# Side-chain changes in a nanobody against a DUF2283 protein

A binder that covers a mixed protein surface must bury its nonpolar groups while compensating the polar ones for the water they lose. The bacterial DUF2283 domain-containing protein poses this problem with a site built largely of strands and loops, where leucines and a tyrosine lie among charged side chains and exposed backbone.

The target sequence is: MATVTKPSTKTQQIIARVLDIGRQIAQLGNEDIWLSYDREADVLYVNFGNRQKATDTIALNEIGVLLRYQGKKLVGITVLEVSKRVKGEQG

The starting nanobody is: QVQLQESGGGLVQAGGSLRLSCKASGIIFDDYQMTWYRQAPGKERELVALITSHGTQYTVDSVKGRFTISRDNVQNTVYLEMNNLKPEDTAVYYCNAHDPVRNESYWGQGTQVTVSS

The two are predicted to dock like this:
């Protein structure tokens, strides 16, 4: 088995970000979480659980976030203009 | 085969109006969020307005009060009504359809809007 001694600096930075994301995702709740970032549109789609269509959507216009509900259950979050709305250095 | 066909672009003087249309085929239109983006030469593509499958609208601040997005689910068409046009609105306008549950996304080929002084 080949020994990997050290990934590149770029790869190390990616790993650090992914580990931080994973820790935060694990604390969002007790459902599976699906993330899809559409780079051409600059939109992040977050889905909780699987394959649930929303029956209602609420726009949080001031922060560019759409909340997708099935009845009273939050089933997804759409984050618009992701790269342009950074809230500080961790964010 | 999925197709999004934009139309309604053209040359207009500042202060004028245009109505863009994007007709969709090959998708279950009612399941898709519809969005208008624009891209001016030398600039990144930027969000203009969005309408969800349930009719909830979002419009960026730079065009708020001037542009209105709407949809007709019988005609499978999304519209962008643009009023009080300014030279900085000059761009290629793109229609995007996205199903946020299935992560299926499609783009139109764009329609040119040119606003002269």
């Amino acid at each position: 088995m080949a020994t990997v001694t050290k990934p590149s600096t770029k790869t190390q930075q990616i790993i650090a970000r992914v580990l931080d994301i994973g820790r935060q995702i694990a604390q969002l709740g007790n459902e599976d979480i699906w993330l899809s970032y559409d780079r051409e549109a600059d939109v992040l789609y977050v889905n909780f659980g699987n394959r649930q269509k929303a029956t209602d959507t609420i726009a949080l216009n001031e922060i560019g976030v759409l909340l997708r509900y099935q009845g009273k259950k939050l089933v997804g979050i759409t984050v618009l203009e992701v790269s342009k709305r950074v809230k500080g250095e961790q964010g | 085969q999925v197709q999004l066909q934009e139309s309604g672009g053209g040359l207009v003087q500042a202060g004028g109006s245009l109505r863009l249309s994007c007709k969709a085929s090959g998708i279950i239109f009612d399941d898709y969020q519809m969005t208008w983006y624009r891209q001016a030469p030398g600039k990144e593509r930027e969000l203009v307005a969005l309408i969800t499958s349930h009719g909830t609208q979002y419009t960026v601040d730079s065009v708020k009060g001037r542009f209105t997005i709407s949809r007709d689910n019988v005609q499978n068409t999304v519209y962008l009504e643009m009023n009080n046009l300014k030279p900085e609105d000059t761009a290629v306008y793109y229609c995007n359809a996205h199903d946020p549950v299935r992560n299926e996304s499609y783009w139109g080929q764009g329609t040119q809007v040119t606003v002269s002084s």

All structures described here, and every gain, loss or lack of effect, are computed rather than measured. Numbering is sequential along each chain and follows no antibody scheme. Changes always refer to the binder, and each mutant is made from the best design so far.

## T56W

Binder Thr56, in CDR2, hydrogen-bonds to the backbone of target Thr57 and rests against that residue and Ala59. The predicted effect of T56W is strongly unfavorable for binding. The mutant cannot be placed reliably on the target, so its contacts are unknown. An indole may be too large here, and it lacks the threonine hydroxyl.

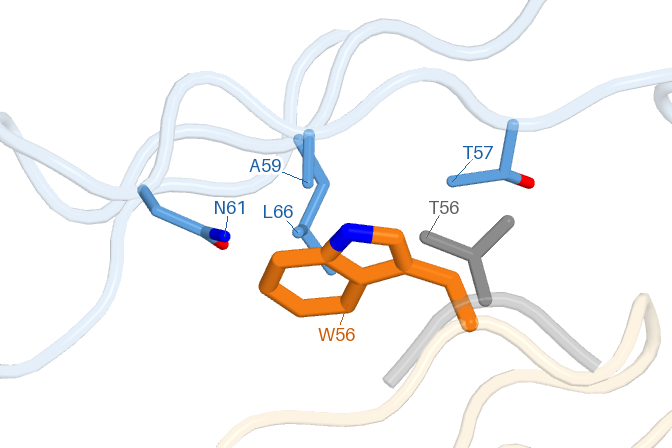
T56W is shown near target Thr57, Ala59, Asn61 and Leu66, with the old side chain gray, the new one orange and target residues blue. Only one of the repeated predictions is pictured each time, with dashes for its possible hydrogen bonds; the text follows the consensus of the predictions, so the two can differ.

## N103D

In CDR3, binder Asn103 forms a hydrogen bond with target Ser36. With N103D swapped in, the nanobody is expected to bind much like the starting design. Aspartate keeps the bond, and the backbone of binder Val101 gains one to target Arg51. A serine hydroxyl can pair with either an amide or a carboxylate, which may explain the tolerance. The change is not kept.

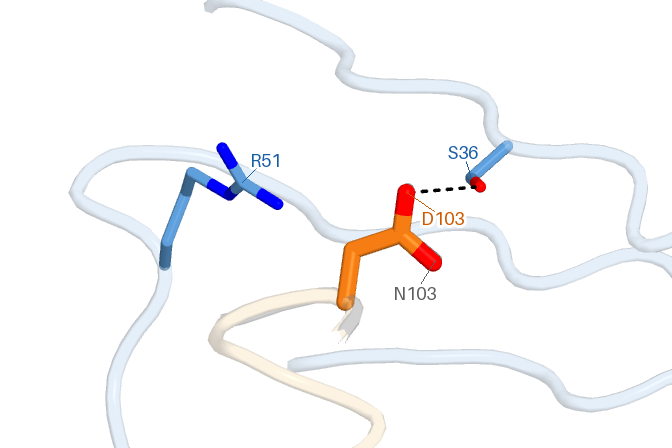
N103D is shown with target Ser36 and Arg51.

## Q57G

Binder Gln57, in CDR2, only grazes target Ala59 and Asn61. In the predictions, Q57G seems to hurt binding severely, and no dependable complex emerges. Such marginal contacts do not explain the loss; glycine may instead loosen the backbone between binder Thr56 and Tyr58, both of which engage the target.

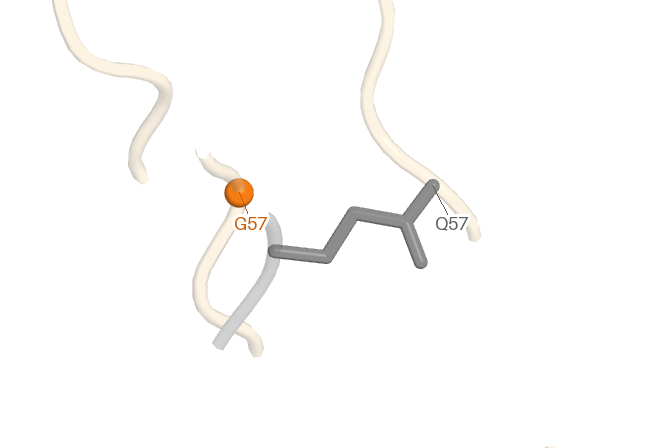
The site of Q57G is shown in close-up.

## H98W

Binder His98, in CDR3, lies against target Tyr45. The H98W mutant is predicted to bind less avidly than the starting design. Tryptophan still meets the tyrosine, but binder Pro100 loses its contacts with target Asn47 and Arg68, and binder Thr56 leaves target Ala59. The larger ring probably disturbs the seating of other residues.

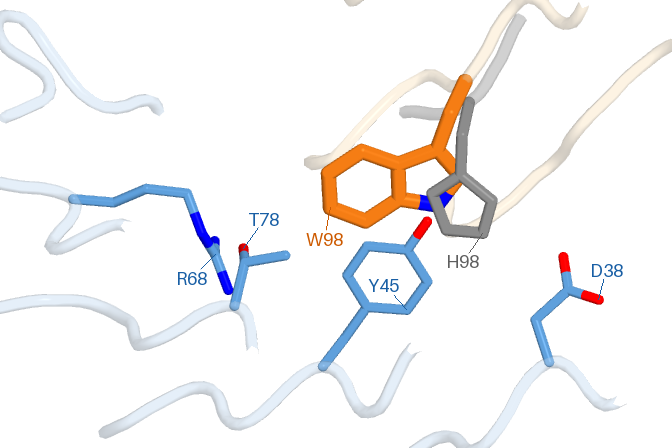
H98W is shown with target Asp38, Tyr45, Arg68 and Thr78.

## H54T

Binder His54, in CDR2, lies along target Ala54, Thr55 and Asp56 and hydrogen-bonds to the alanine's backbone. With H54T, the modelled hold on the target is tighter. Threonine stays against target Thr55 and Asp56 and trades the alanine contacts for hydrogen bonds to the backbone and side chain of target Thr57. Its short reach appears to place a hydroxyl well for this strand. H54T is carried forward.

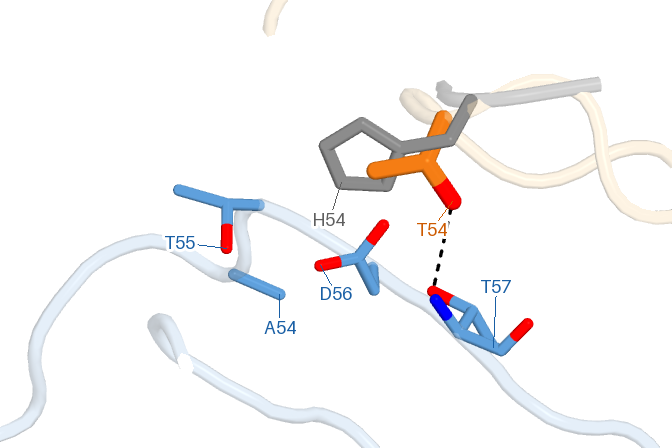
H54T is shown with target Ala54, Thr55, Asp56 and Thr57.

## P100H

Binder Pro100, in CDR3, contacts target Tyr45 and Arg68, while its backbone bonds to target Asn47. The computed effect of P100H is roughly neutral for binding. Histidine keeps both packing partners and replaces the old bond with bonds to target Arg68 and the backbone of Gln52. Binder Val101 shifts from target Arg51 to Gln52, and binder Thr54 leaves target Asp56. Gains and losses plausibly cancel, and proline stays.

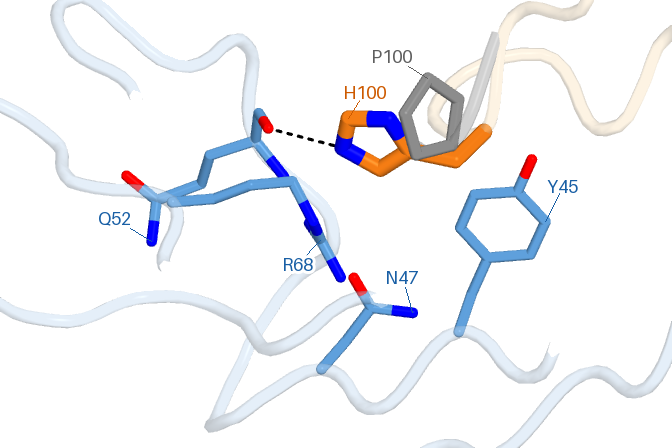
P100H is shown with target Tyr45, Asn47, Gln52 and Arg68.

## Y58M

Binder Tyr58, in CDR2, covers target Asn61, Gly64 and Leu80. Swapping in Y58M gives a weaker predicted binder. Methionine reaches target Asn61 and Leu80 but misses Gly64, and the bond from binder Gln33 to target Tyr45 disappears. A flexible chain probably covers this patch less fully than a flat ring.

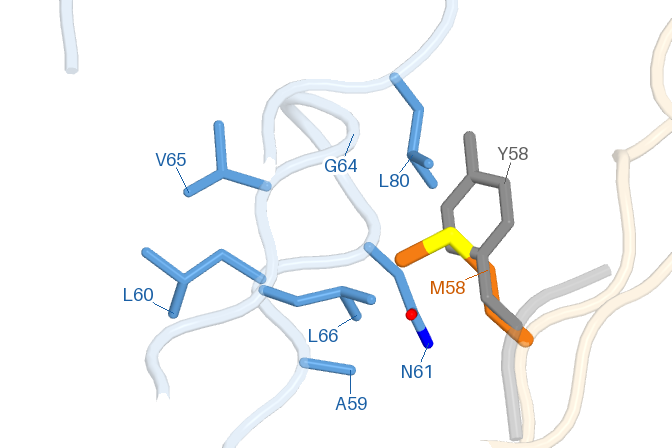
Y58M is shown among target residues including Asn61, Gly64, Leu66 and Leu80.

## T52Y+T56R+V101A

Binder Thr52 and Thr56, both in CDR2, touch target Thr57, with the latter bonding to its backbone; binder Val101, in CDR3, meets target Arg51 and Lys53. As modelled, T52Y+T56R+V101A seems to hurt binding greatly. No trustworthy arrangement of the two proteins is found. Two large side chains may crowd the same strand, although no single change can be blamed.

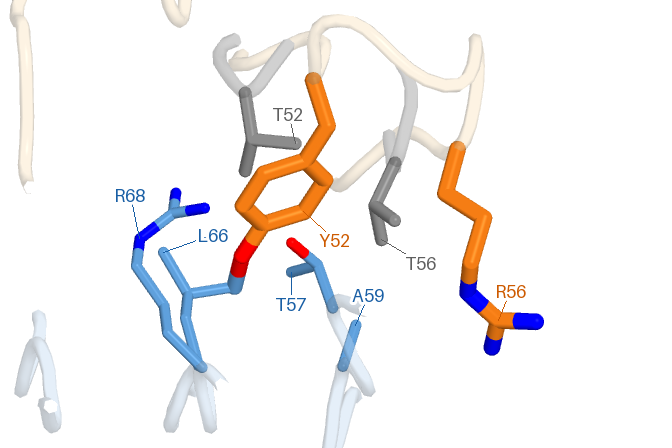
T52Y and T56R are shown with target Thr57, Ala59, Leu66 and Arg68.

## D31W+Q57F+Y58T

Binder Asp31, in CDR1, forms a salt bridge with target Lys53. Binder Gln57 skims target Ala59 and Asn61, and binder Tyr58 covers target Asn61, Gly64 and Leu80. The D31W+Q57F+Y58T mutant is expected to bind far less avidly than the best design so far. Its position on the target is uncertain. Removing both a charge pair and the tyrosine ring is a plausible cause, but the three contributions cannot be separated.

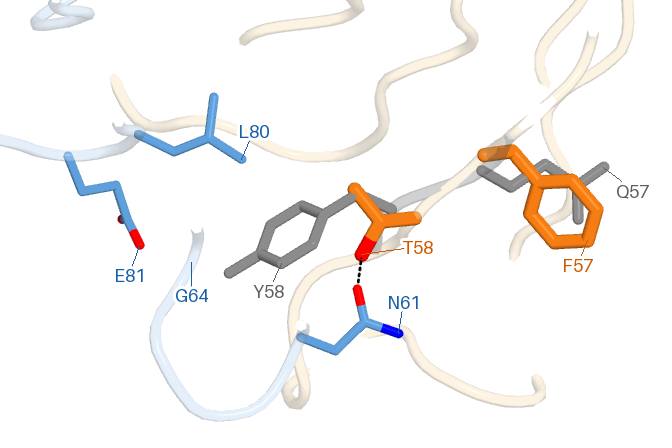
Y58T and Q57F are shown with target Asn61, Gly64, Leu80 and Glu81.

## S53D+Q57I+P100H

Binder Ser53, in CDR2, has no consistent partner, and binder Gln57 brushes target Ala59 and Asn61. Binder Pro100 contacts target Tyr45, Asn47 and Arg68. With S53D+Q57I+P100H, the predicted hold is tighter, and all three changes join H54T in the best design so far.

Binder His100 lies against target Tyr45 and Arg68 and now hydrogen-bonds to target Thr78. Binder Asp53 just reaches target Ala54, while Ile57 keeps the glutamine's light contacts. Elsewhere, binder Gln33 loses its bond to target Tyr45, binder Leu47 leaves target Glu81, and binder Val101 exchanges target Arg51 for Gln52. The new bond may help, as may isoleucine's preference for an extended backbone. Since P100H alone is about neutral, the gain appears to need at least one of the other changes.

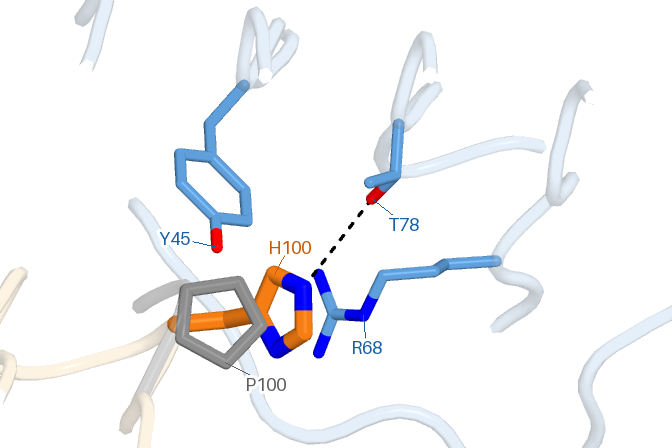
P100H is shown with target Tyr45, Arg68 and Thr78.

## T56Y

In the best design so far, binder Thr56 bonds to the backbone of target Thr57 and touches that residue and Ala59. The computed effect of T56Y is strongly unfavorable for binding. Tyrosine preserves both packing contacts but loses the hydrogen bond. Together with T56W, this suggests that aromatic bulk cannot replace a small polar group beside the strand.

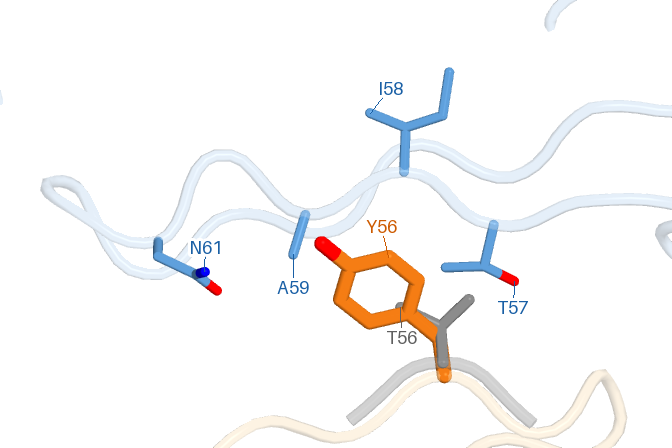
T56Y is shown with target Thr57, Ile58, Ala59 and Asn61.

## T52A+D53N+T56N

Binder Thr52 touches target Thr57, binder Asp53 grazes target Ala54, and binder Thr56 engages target Thr57 and Ala59. With T52A+D53N+T56N swapped in, the nanobody ends up a weaker binder by prediction. Binder Ala52 and Asn56 retain the contacts with target Thr57, including the backbone bond, but the contact with Ala59 is lost. Binder Asn53 bonds to the backbone of target Ala54, and binder Gln33 and Leu47 recover their earlier contacts. Poorer packing without the threonines may outweigh these gains, though no change is isolated.

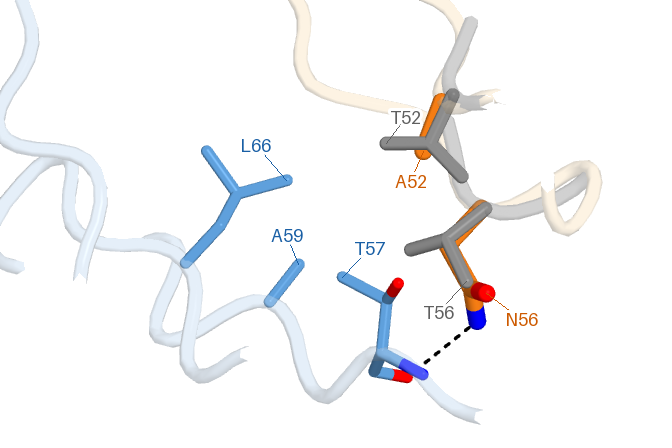
T56N and T52A are shown with target Thr57, Ala59 and Leu66.

## D31A+L50Y+Y58S

Binder Asp31 pairs with target Lys53, binder Leu50 in CDR2 meets target Leu66 and Leu80, and binder Tyr58 covers the adjoining patch. In the calculations, D31A+L50Y+Y58S seems to hurt binding badly. Binder Tyr50 keeps the leucine contacts, and both it and Ser58 bond to target Asn61. However, the salt bridge and the packing at position 58 vanish, and binder Thr52, Thr56 and Val101 each lose a contact. The new polar bonds apparently cannot repay the combined losses.

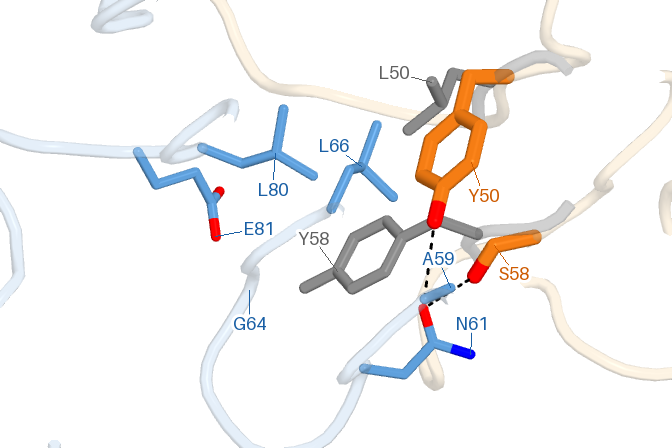
L50Y and Y58S are shown with target residues including Asn61, Gly64, Leu66 and Leu80.

## I57L+V101T+S105N

Binder Ile57 lightly touches target Ala59 and Asn61. In CDR3, binder Val101 rests on target Gln52 and Lys53, and binder Ser105 skims target Asp38. The I57L+V101T+S105N mutant is predicted to bind less avidly than the best design so far. All three replacements keep the same partners, while binder Thr56 loses target Ala59 and binder Leu47 regains target Glu81. These small shifts do not clearly explain the result.

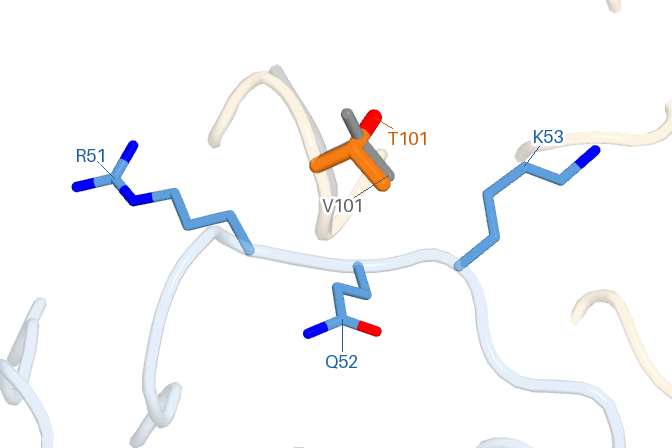
V101T is shown with target Arg51, Gln52 and Lys53.

## Y58F

Y58F removes the hydroxyl from binder Tyr58, which lies over target Asn61, Gly64 and Leu80. The modelled hold is neither appreciably tighter nor looser. Phenylalanine keeps all three contacts, and binder Leu47 regains target Glu81. Read alongside Y58M, this suggests that the ring is the useful part. Tyrosine is retained.

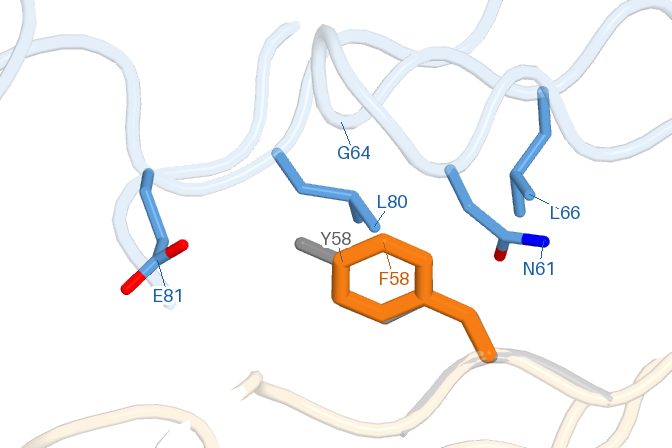
Y58F is shown with target Asn61, Gly64, Leu66, Leu80 and Glu81.

## Q33S+I57E+Y58N

Binder Gln33, in CDR1, now only brushes target Tyr45 and Leu66. Binder Ile57 grazes target Ala59 and Asn61, and binder Tyr58 covers target Asn61, Gly64 and Leu80. The predicted effect of Q33S+I57E+Y58N is unfavorable for binding. Binder Asn58 bonds to target Asn61 but gives up the packing, while binder Ser33 and Glu57 make only slight contacts. Loss of the ring is a likely contributor, which a new salt bridge from binder Asp53 to target Arg68 does not appear to offset.

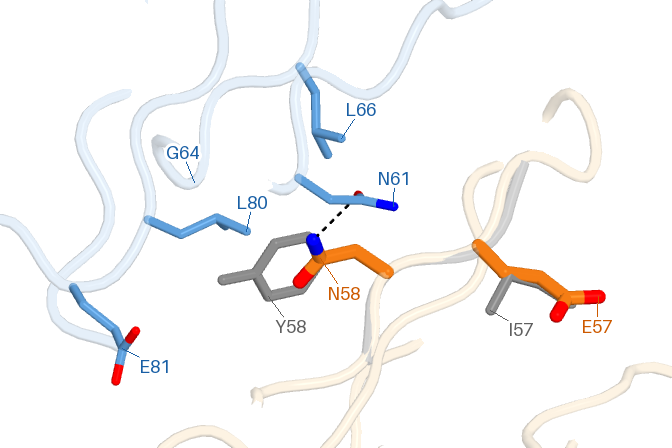
Y58N and I57E are shown with target residues including Asn61, Gly64 and Leu80.

## L50H

Binder Leu50 sits against target Leu66 and Leu80. Swapping in L50H is expected to leave a weaker binder. Histidine touches both leucines and binder Leu47 regains target Glu81, but binder Thr54 loses target Ala54 and Asp56. A polar ring probably pays a price for shedding water against this nonpolar pair.

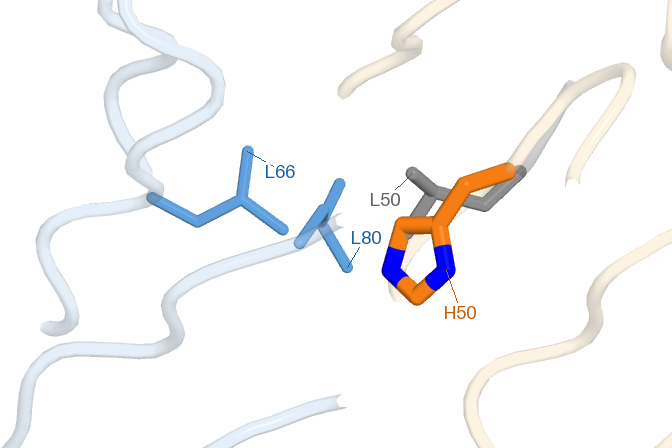
L50H is shown with target Leu66 and Leu80.

## H98M

Binder His98 rests on target Tyr45. In the predictions, H98M seems to hurt binding greatly. Methionine keeps that contact, and gains include a bond from binder His100 to target Arg68. However, binder Asn103 loses its bond to target Ser36, and binder Thr54 leaves target Ala54. Because tryptophan also touches the tyrosine yet fares worse, histidine's compact shape or polarity may matter more than contact alone.

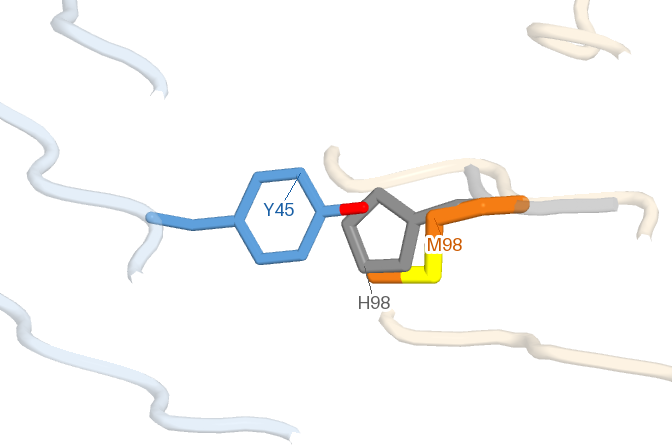
H98M is shown with target Tyr45.

## V101Y

Binder Val101 lies against the target loop at Gln52 and Lys53. The V101Y mutant is computed to bind less avidly than the best design so far. Tyrosine additionally reaches target Arg51, and binder Leu47 and Thr54 gain contacts. Yet binder Arg102 approaches the similarly charged target Lys53, and binder Asn103 loses its bond to target Ser36. The ring may shift CDR3 into a less favorable position.

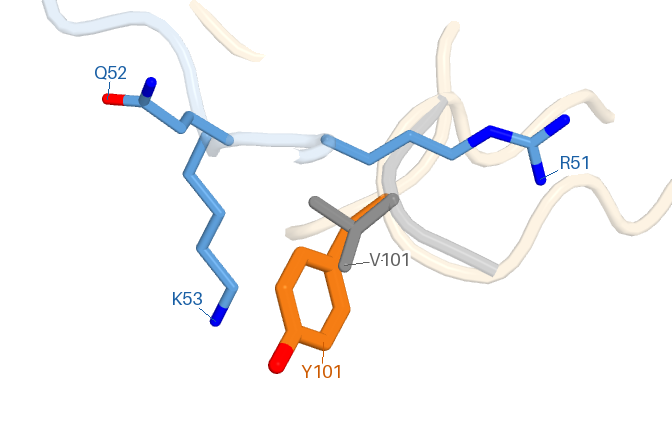
V101Y is shown with target Arg51, Gln52 and Lys53.

## S53D+H54T+Q57I+P100H

The best design overall combines H54T with S53D+Q57I+P100H. It is predicted to bind far better than the starting nanobody, and its interface is modelled with confidence.

Its sequence is: QVQLQESGGGLVQAGGSLRLSCKASGIIFDDYQMTWYRQAPGKERELVALITDTGTIYTVDSVKGRFTISRDNVQNTVYLEMNNLKPEDTAVYYCNAHDHVRNESYWGQGTQVTVSS

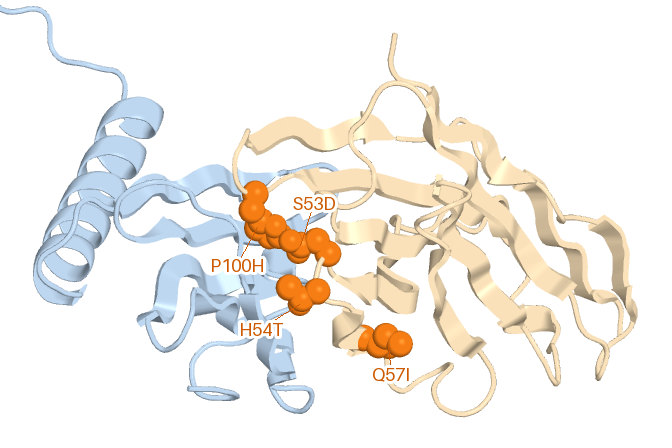
The whole final complex is shown with the target pale blue, the binder pale orange and the side chains that differ from the start as orange spheres.

In CDR2, the predictions favor small polar residues along the target strand around Thr57, with threonine at binder positions 54 and 56 and, less certainly, 52. Beside them, they favor a nonpolar leucine at binder position 50 against target Leu66 and Leu80, and tyrosine or phenylalanine at 58 over target Asn61, Gly64 and Leu80.

In CDR3, they favor binder His98 against target Tyr45 and a compact valine at position 101. Binder Asp53, Ile57 and His100 are supported only as a group. The salt bridge from binder Asp31 to target Lys53 persists, as does the bond from binder position 103 to target Ser36, for which asparagine or aspartate serves. Binder framework residues complete the interface, Tyr37 and Trp107 at the target's Glu40–Ala41 loop and Leu47 at target Leu80, although their importance is untested.

The predictions disfavor aromatic bulk at binder positions 56 and 101, glycine at 57, histidine at 50, loss of the ring at 58, and tryptophan or methionine at 98. Added contacts do not reliably help when they come at the expense of the existing fit.